# Side-chain swaps in a minibinder against a bacterial transferase hexapeptide family protein

The target was a bacterial transferase hexapeptide family protein.

Target sequence: MNRVYKWYLRMHNSNYAFIRRFIEVMLHIIFSCDIPPEVKIGKNCKFAHNALGVVLHPKTVIGDNCSIGQNVTIDGRAGKTTVPVIGNNVLIGANALILGPVTIGDGAKIGAGAIVVKDVPPHATVIPEASRIIIEKHD

Starting binder sequence: SREWDEVMDEQEAGVSNLEARLKAARLSEEEKAEHRANLRVKIAVSEVGVQLGDPRVREILARFRRLLAGV

Here is the predicted structure of the unmutated complex.
Amino acid sequence: MNRVYKWYLRMHNSNYAFIRRFIEVMLHIIFSCDIPPEVKIGKNCKFAHNALGVVLHPKTVIGDNCSIGQNVTIDGRAGKTTVPVIGNNVLIGANALILGPVTIGDGAKIGAGAIVVKDVPPHATVIPEASRIIIEKHD
Amino acid sequence: SREWDEVMDEQEAGVSNLEARLKAARLSEEEKAEHRANLRVKIAVSEVGVQLGDPRVREILARFRRLLAGV
């Protein structure tokens, strides 16, 4: 079982607020991640690099068998009351931003560094544009 | 840090309240099992937390271990 996922389960399943708070702070100190106890994360999920830099909104829902890369942010947008819902078997590449009321369909693959602000259909792949290389001539 | 001290104050208050509640309460077997599960979680995380070097974590860990033994 993934180490961060195990700590999440311990936190999420505790009925004592002060214990949940302690575990949340320990996750922040030890693993440098922000995973609130309210987040709903399905079975067999994995956080790459011990969730380094991961930030999840408390209302986030993640289905089963998902893989989440480091520095991923899943959050709402200003003026919206709902936050992203992630389906099953989703791969989220490192440093992706998933923002606002969007649904990520089952089996979707979110490329590293992607900025996702629209629904992603099941089994779709989000590919961010590569950096532009501009070569300037001398003379 | 100030935030860490606040967390430790919360832990002290929480363990003191739990000690008082468990001493006074008449618990069903289901309630006992739930308390044991939560105590085991706290103990496991606190055993890692002792490595941070704050003696308050070790003290509270000892109190949780005593609570678990009594439930």

All structures and binding effects described here were predicted by computation, and none was measured.

## 1. p.Ser46Phe

Once p.Ser46Phe was made, the binder was predicted to grip far more loosely than the starting design, which was the reference until a mutant bettered it. Ser46, on helix 2, had only grazed the target's Phe22. The mutant could not be placed reliably on the target, so a lack of room for the ring in this background was only a guess.

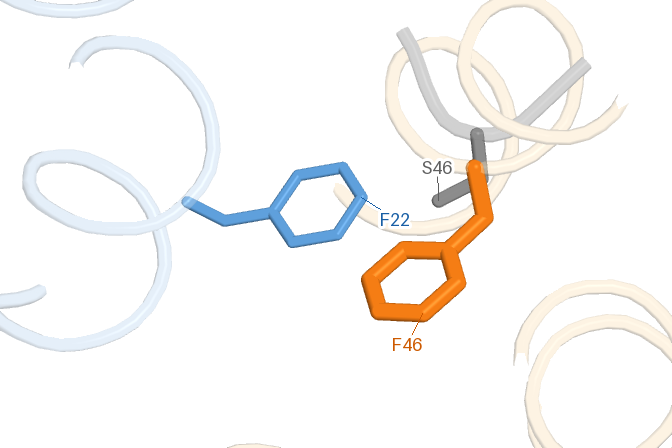
The p.Ser46Phe swap beside target Phe22, with the old side chain gray, the new one orange and the target's residues blue. Here and below, any dashes link polar atoms that lie close in one sampled model; the description keeps to bonds found in a majority of the models.

## 2. p.Gln11Asn

The p.Gln11Asn swap made predicted binding far worse. From helix 1, Gln11 had hydrogen-bonded to the backbone of target Phe18 and leaned on target Phe22. No dependable arrangement emerged for the mutant. Asparagine keeps the amide but is a methylene shorter, so it may have lacked the reach.

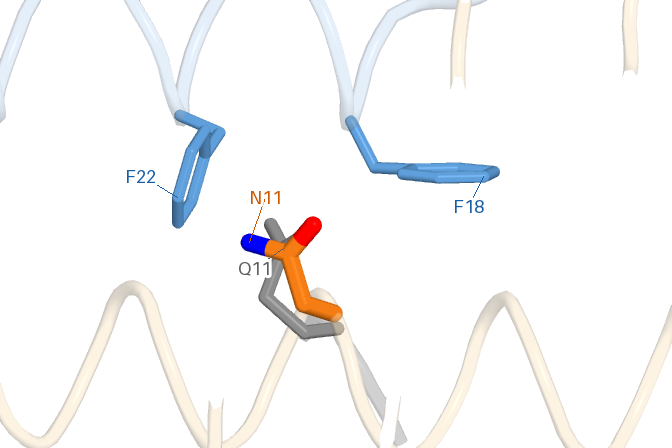
The p.Gln11Asn swap with target Phe18 and Phe22.

## 3. p.His35Lys

Engineered into the reference, p.His35Lys greatly loosened modelled binding. His35, on helix 2, had made a hydrogen bond to target Tyr16, and with lysine the binder's position became uncertain. A flexible, charged chain was presumably a poor substitute for the compact imidazole.

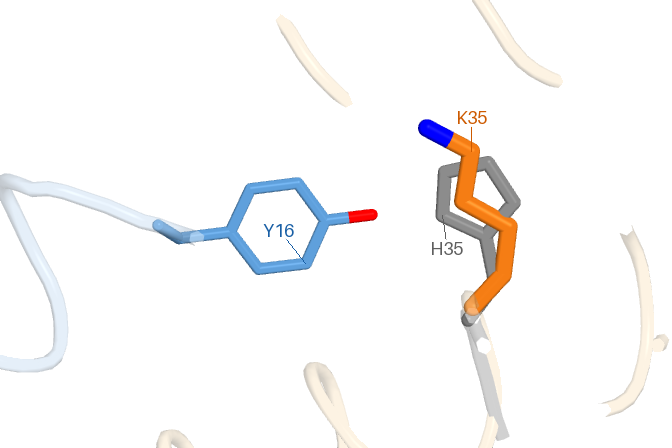
The p.His35Lys mutant laid onto the reference pose, beside target Tyr16.

## 4. p.Val41Thr

The complex bearing p.Val41Thr was predicted to be far looser than the reference. Val41, on helix 2, had rested against target Arg10. Threonine has nearly the same shape, which suggested that trading a methyl for a hydroxyl was the problem, but the mutant's geometry was too uncertain to confirm this.

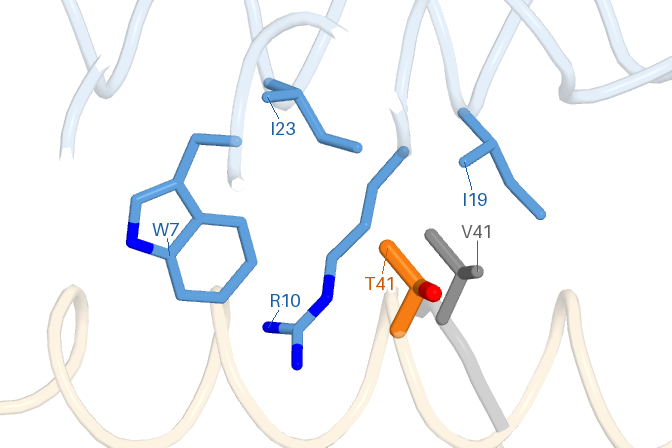
The p.Val41Thr swap among target Trp7, Arg10, Ile19 and Ile23.

## 5. p.Asn17Glu + p.Asn38Asp

With p.Asn17Glu + p.Asn38Asp in place, the expected grip was far weaker. Binder Asn17, on helix 1, had no persistent partner, whereas Asn38, on helix 2, had hydrogen-bonded to the target's Ser14 and Asn15 backbone and lain against its Tyr16. That made position 38 the likelier culprit, since aspartate lacks the amide's donor group. However, the swaps came together and gave no trustworthy complex.

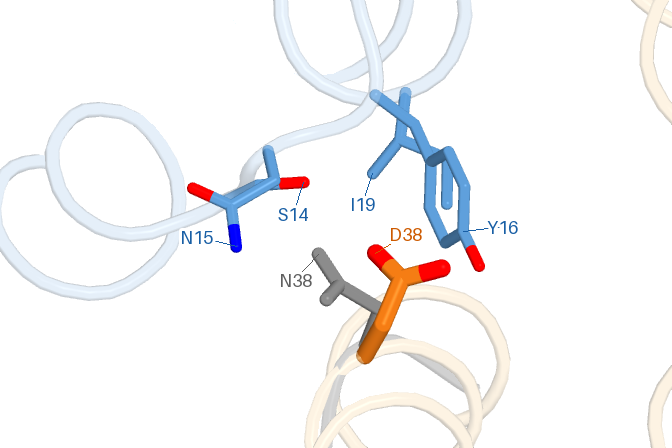
The p.Asn38Asp swap laid onto the reference pose, with target Ser14, Asn15, Tyr16 and Ile19.

## 6. p.Lys42Ala

The p.Lys42Ala swap made computed binding far better, and this mutant became the reference. Lys42, on helix 2, had lain against target Ile19 and Phe22, and alanine kept only Ile19. Elsewhere, binder Val15 reached target Phe18 and binder Phe64 reached target Ile19, while binder Val45 lost target Met26. Removing a long, charged residue probably let the helices settle more comfortably onto this hydrophobic patch.

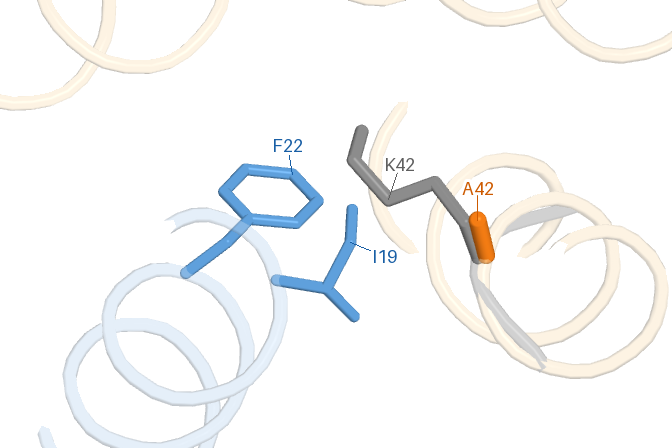
The p.Lys42Ala swap with target Ile19 and Phe22.

## 7. p.Gln11Val

Introduced into the new reference, p.Gln11Val loosened predicted binding. Valine still met target Phe22 but gave up both the packing and the backbone hydrogen bond at target Phe18. The newly acquired contacts of binder Val15 and Phe64 also went. A short, nonpolar side chain apparently could do only part of glutamine's job.

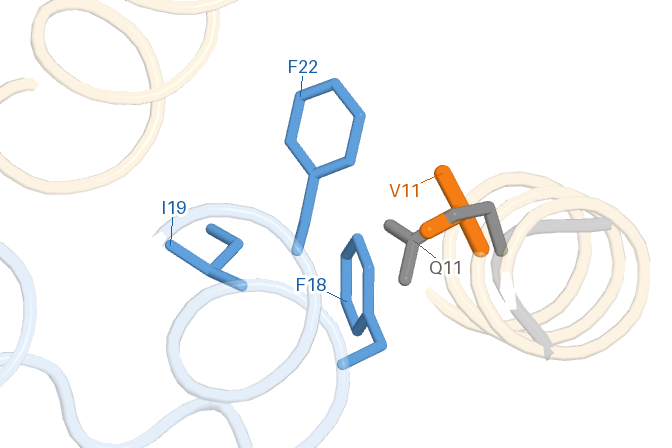
The p.Gln11Val swap with target Phe18, Ile19 and Phe22.

## 8. p.Glu34Asp + p.Asn38Ile

The complex carrying p.Glu34Asp + p.Asn38Ile was modelled as far looser. Shortening Glu34, on helix 2, removed its hydrogen bond to target Asn15. Ile38 met target Ile19 in place of the Ser14 to Tyr16 loop that asparagine had held. Binder Val45 regained target Met26, and binder Val48 shifted from target Trp7 to Ile30. The added hydrophobic contacts seemingly could not repay the lost hydrogen bonds to the loop.

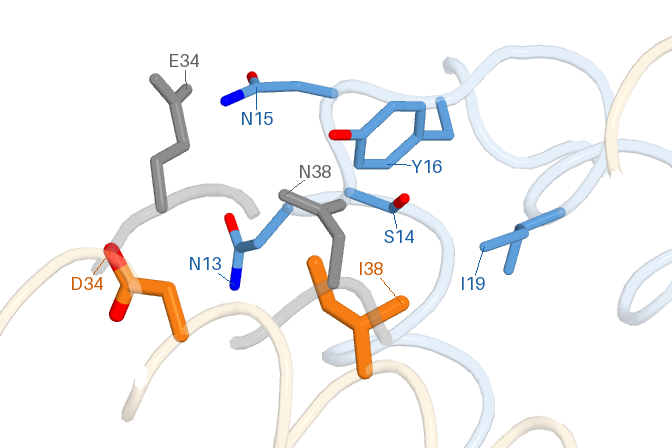
The p.Glu34Asp + p.Asn38Ile swaps with target Asn13, Ser14, Asn15, Tyr16 and Ile19.

## 9. p.Glu34Leu

Once p.Glu34Leu was made, the binder was predicted to hold about as tightly as the reference, and the swap was not kept. Leucine lost the hydrogen bond to target Asn15 and merely brushed that residue. The bond therefore looked dispensable, pointing to position 38 in the previous mutant, although aspartate at 34 was never tested alone.

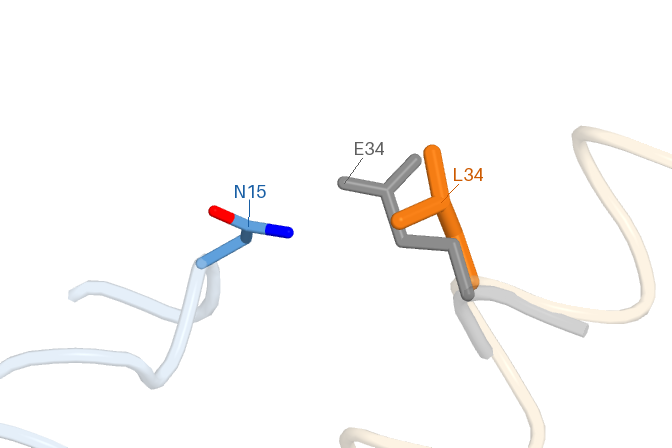
The p.Glu34Leu swap beside target Asn15.

## 10. p.Ala42Trp + p.Val45Phe

Together, p.Ala42Trp + p.Val45Phe made predicted binding worse. Trp42 kept target Ile19 and added Tyr16, while Phe45 kept target Trp7 and Ile23 but exchanged Phe22 for Arg10. Binder Val7 gained target Arg21. Against that, the binder's Leu18 left target Tyr16, its Leu52 left target Met26, and its Asn38 lost the bond to the target's Asn15 backbone. The large rings may have propped helix 2 out of position.

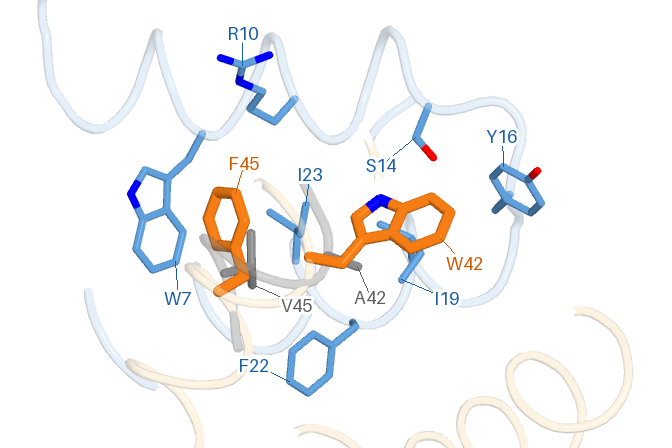
The p.Ala42Trp + p.Val45Phe swaps among target Trp7, Arg10, Tyr16, Ile19, Phe22 and Ile23.

## 11. p.Trp4Tyr + p.Gln11Phe

Built into helix 1 of the reference, p.Trp4Tyr + p.Gln11Phe weakened modelled binding. Trp4 had spanned target Phe22, Val25 and Ile29, whereas tyrosine reached only Ile29. Phe11 lay against target Phe18, Ile19 and Phe22 but could not make the backbone hydrogen bond, and binder Met8 picked up target Phe22. The smaller ring at 4, the missing bond at 11, or both could have been responsible.

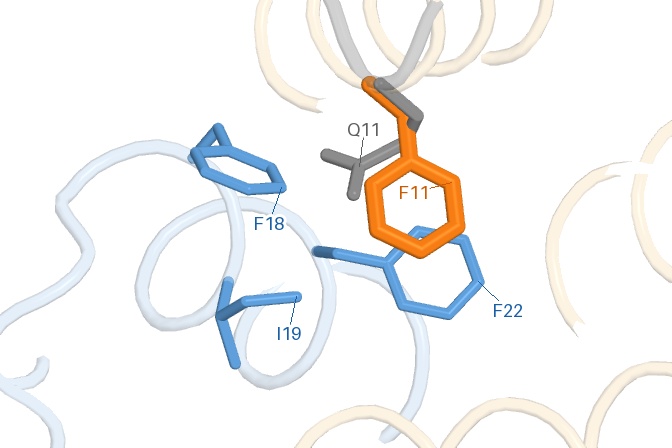
The p.Gln11Phe swap with target Phe18, Ile19 and Phe22.

## 12. p.Val48Arg

The complex bearing p.Val48Arg was predicted to be about as tight as the reference, which stayed unchanged. Arginine preserved this helix 2 position's contact with target Trp7 and extended to target Ile30. Its aliphatic stem plausibly stood in for valine, with no net benefit from the extra reach.

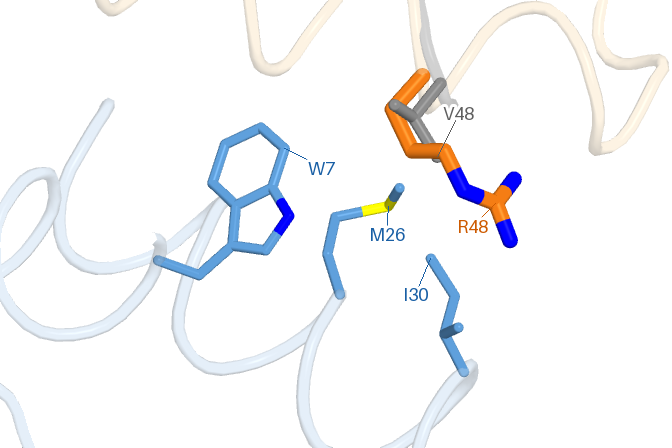
The p.Val48Arg swap with target Trp7, Met26 and Ile30.

## 13. p.Gly14Asp

After p.Gly14Asp, the computed grip was far looser. Gly14, on helix 1, had scarcely met target Phe18, and aspartate now pressed against that ring. Binder Leu18 also gained target Phe18, while binder Phe64 lost target Ile19. The likely cost was stripping water from a carboxylate beside a nonpolar surface, where glycine had left room.

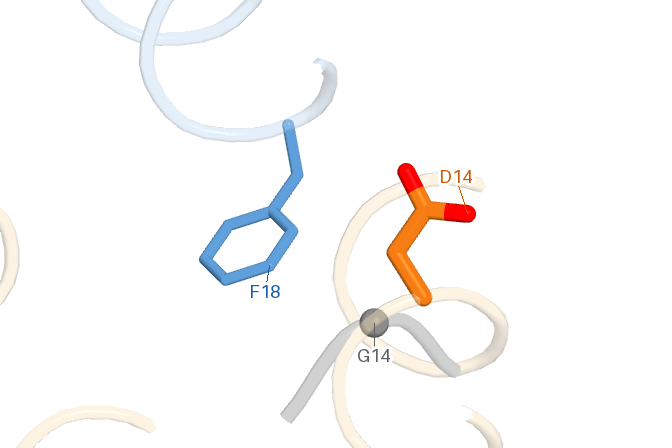
The p.Gly14Asp swap beside target Phe18.

## 14. p.Glu10Gly + p.Ser46Phe

The pair p.Glu10Gly + p.Ser46Phe made predicted binding better, and both swaps joined Ala42 in the reference. On helix 1, Gly10 gave up a salt bridge to target Arg21 and only skimmed target Phe18, on which binder Val15 no longer rested. Phe46 settled against target Ile19 and Phe22, where serine had offered little.

The same phenylalanine had been very damaging in the first mutant. Perhaps removing Lys42, a helical turn away, had freed its space, but a contribution from Gly10 could not be separated out.

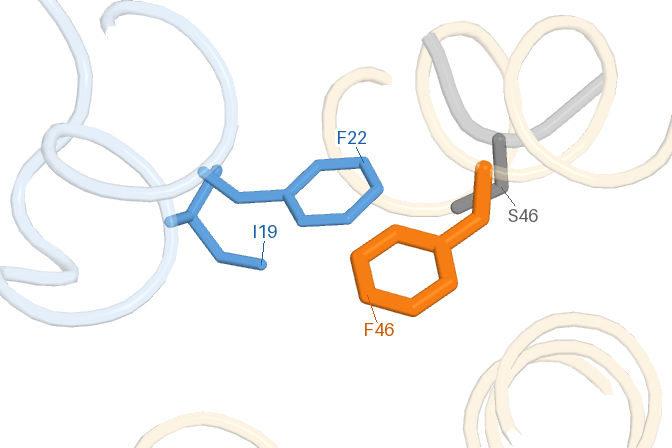
The p.Ser46Phe swap with target Ile19 and Phe22.

## 15. p.Phe46Leu

Engineered into this reference, p.Phe46Leu loosened predicted binding. Leucine held target Phe22 but no longer reached Ile19. Binder His35 stopped packing against target Tyr16, and binder Asn38 lost its bond to target Ser14, although the binder's Val7 and Phe64 gained target Phe22 and Tyr16, respectively. Hydrophobicity alone seemed insufficient at 46 without the ring's size and shape.

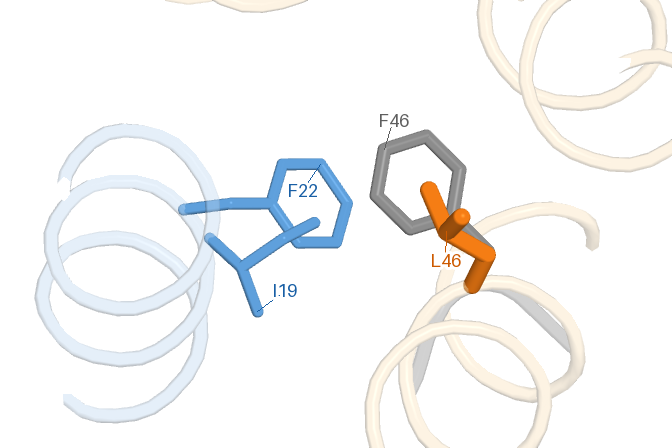
The p.Phe46Leu swap with target Ile19 and Phe22.

## 16. p.Val15Lys + p.His35Tyr

The complex with p.Val15Lys + p.His35Tyr was expected to be far looser. Val15, on helix 1, had sat at the edge of target Phe18, while His35 had both hydrogen-bonded to and rested on target Tyr16. Charge near the first ring or bulk near the second might have interfered, but without a credible bound position the contacts could not decide.

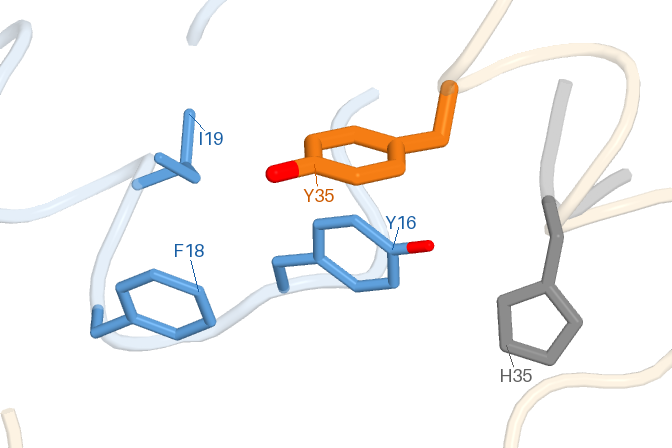
The p.His35Tyr swap laid onto the reference pose, with target Tyr16, Phe18 and Ile19.

## 17. p.Gln11Ile

Once p.Gln11Ile was made, the binder was predicted to grip more loosely. Like valine, isoleucine kept target Phe22 but lost the packing and backbone bond at Phe18. Binder Val15 regained target Phe18, and binder Trp4 lost target Ile29. This strengthened the inference that position 11 needed a hydrogen-bonding group on a sufficiently long side chain.

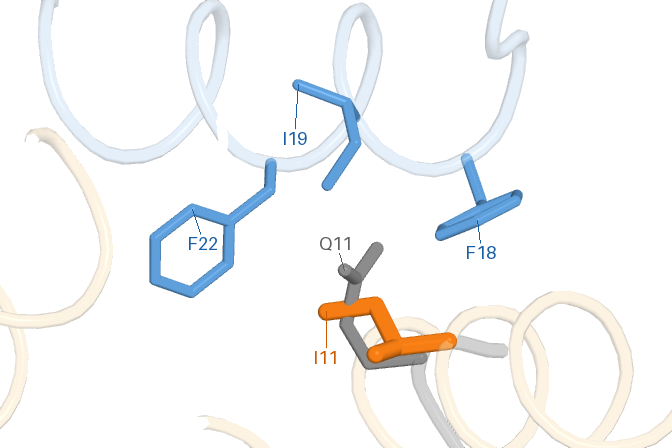
The p.Gln11Ile swap with target Phe18, Ile19 and Phe22.

## 18. p.Leu39Met

The p.Leu39Met swap left modelled binding about the same and was not carried forward. Leu39, on helix 2, had lain against target Tyr16, which methionine only brushed. That packing appeared to matter little, perhaps because the binder's Leu18, His35 and Asn38 also surrounded the tyrosine.

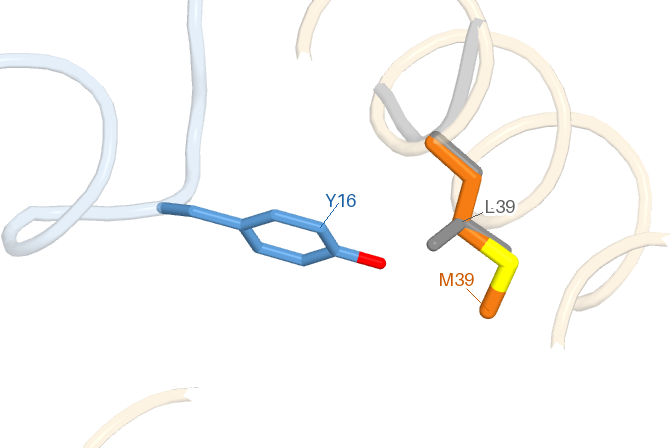
The p.Leu39Met swap beside target Tyr16.

## 19. p.Val41Ile + p.Phe46Arg

Placed in the reference, p.Val41Ile + p.Phe46Arg greatly weakened predicted binding. Ile41 kept target Arg10 and extended to Asn13 and Ser14, while Arg46 kept target Phe22 but lost Ile19. A charge on the hydrophobic patch was a plausible cause, recalling Lys42, though isoleucine might also have crowded the start of the target's loop.

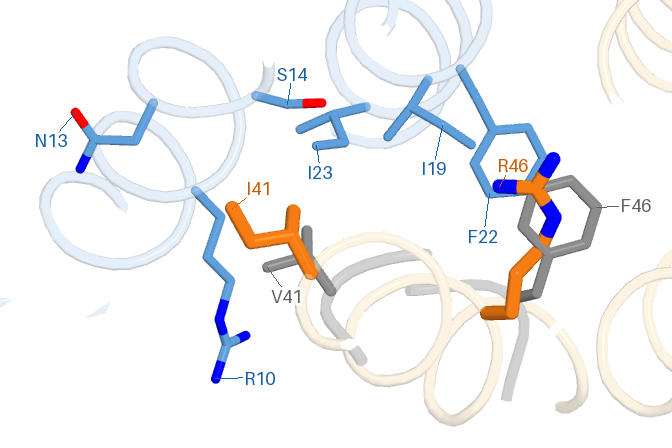
The p.Val41Ile + p.Phe46Arg swaps with target Arg10, Asn13, Ser14, Ile19, Phe22 and Ile23.

## What the target wants from a binder

The best design was mutant 14, which carried p.Glu10Gly + p.Lys42Ala + p.Ser46Phe. It had a confidently modelled interface and was predicted to bind far better than the start.

Final binder sequence: SREWDEVMDGQEAGVSNLEARLKAARLSEEEKAEHRANLRVAIAVFEVGVQLGDPRVREILARFRRLLAGV

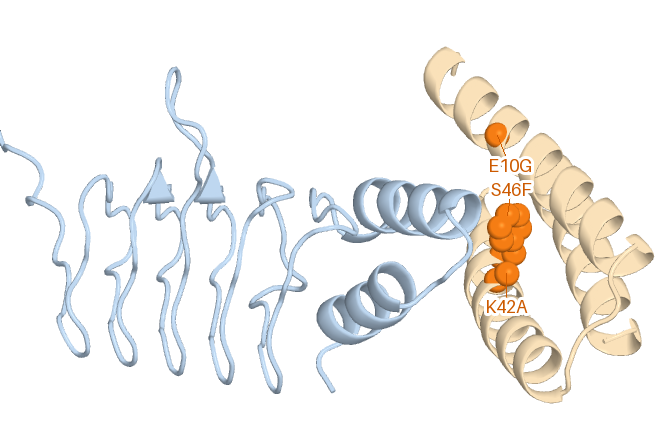
The whole final complex, with the target pale blue, the binder pale orange and side chains that differ from the start as orange spheres.

The predictions favored a well-fitted, uncharged surface over the target's Phe18, Ile19 and Phe22. On the binder, that meant a small alanine at 42 with an aromatic phenylalanine at 46, a pairing seen only alongside Gly10. Glycine was preferred to aspartate at 14, and valine to threonine at 41. The binder's Trp4, Val7, Val45, Leu52 and Phe64 extended the hydrophobic face, though none was swapped alone.

They also favored precisely placed polar groups on the binder: glutamine at 11 for the target's Phe18 backbone, histidine at 35 for its Tyr16, and probably asparagine at 38 for its Ser14 and Asn15. Binder positions 34, 39 and 48 each tolerated the single swap tried there.

On these predictions, the things to avoid were charge against the central hydrophobic patch, large rings at 42 and 45 together, and trading the hydrogen bonds at 11 or 38 for nonpolar packing.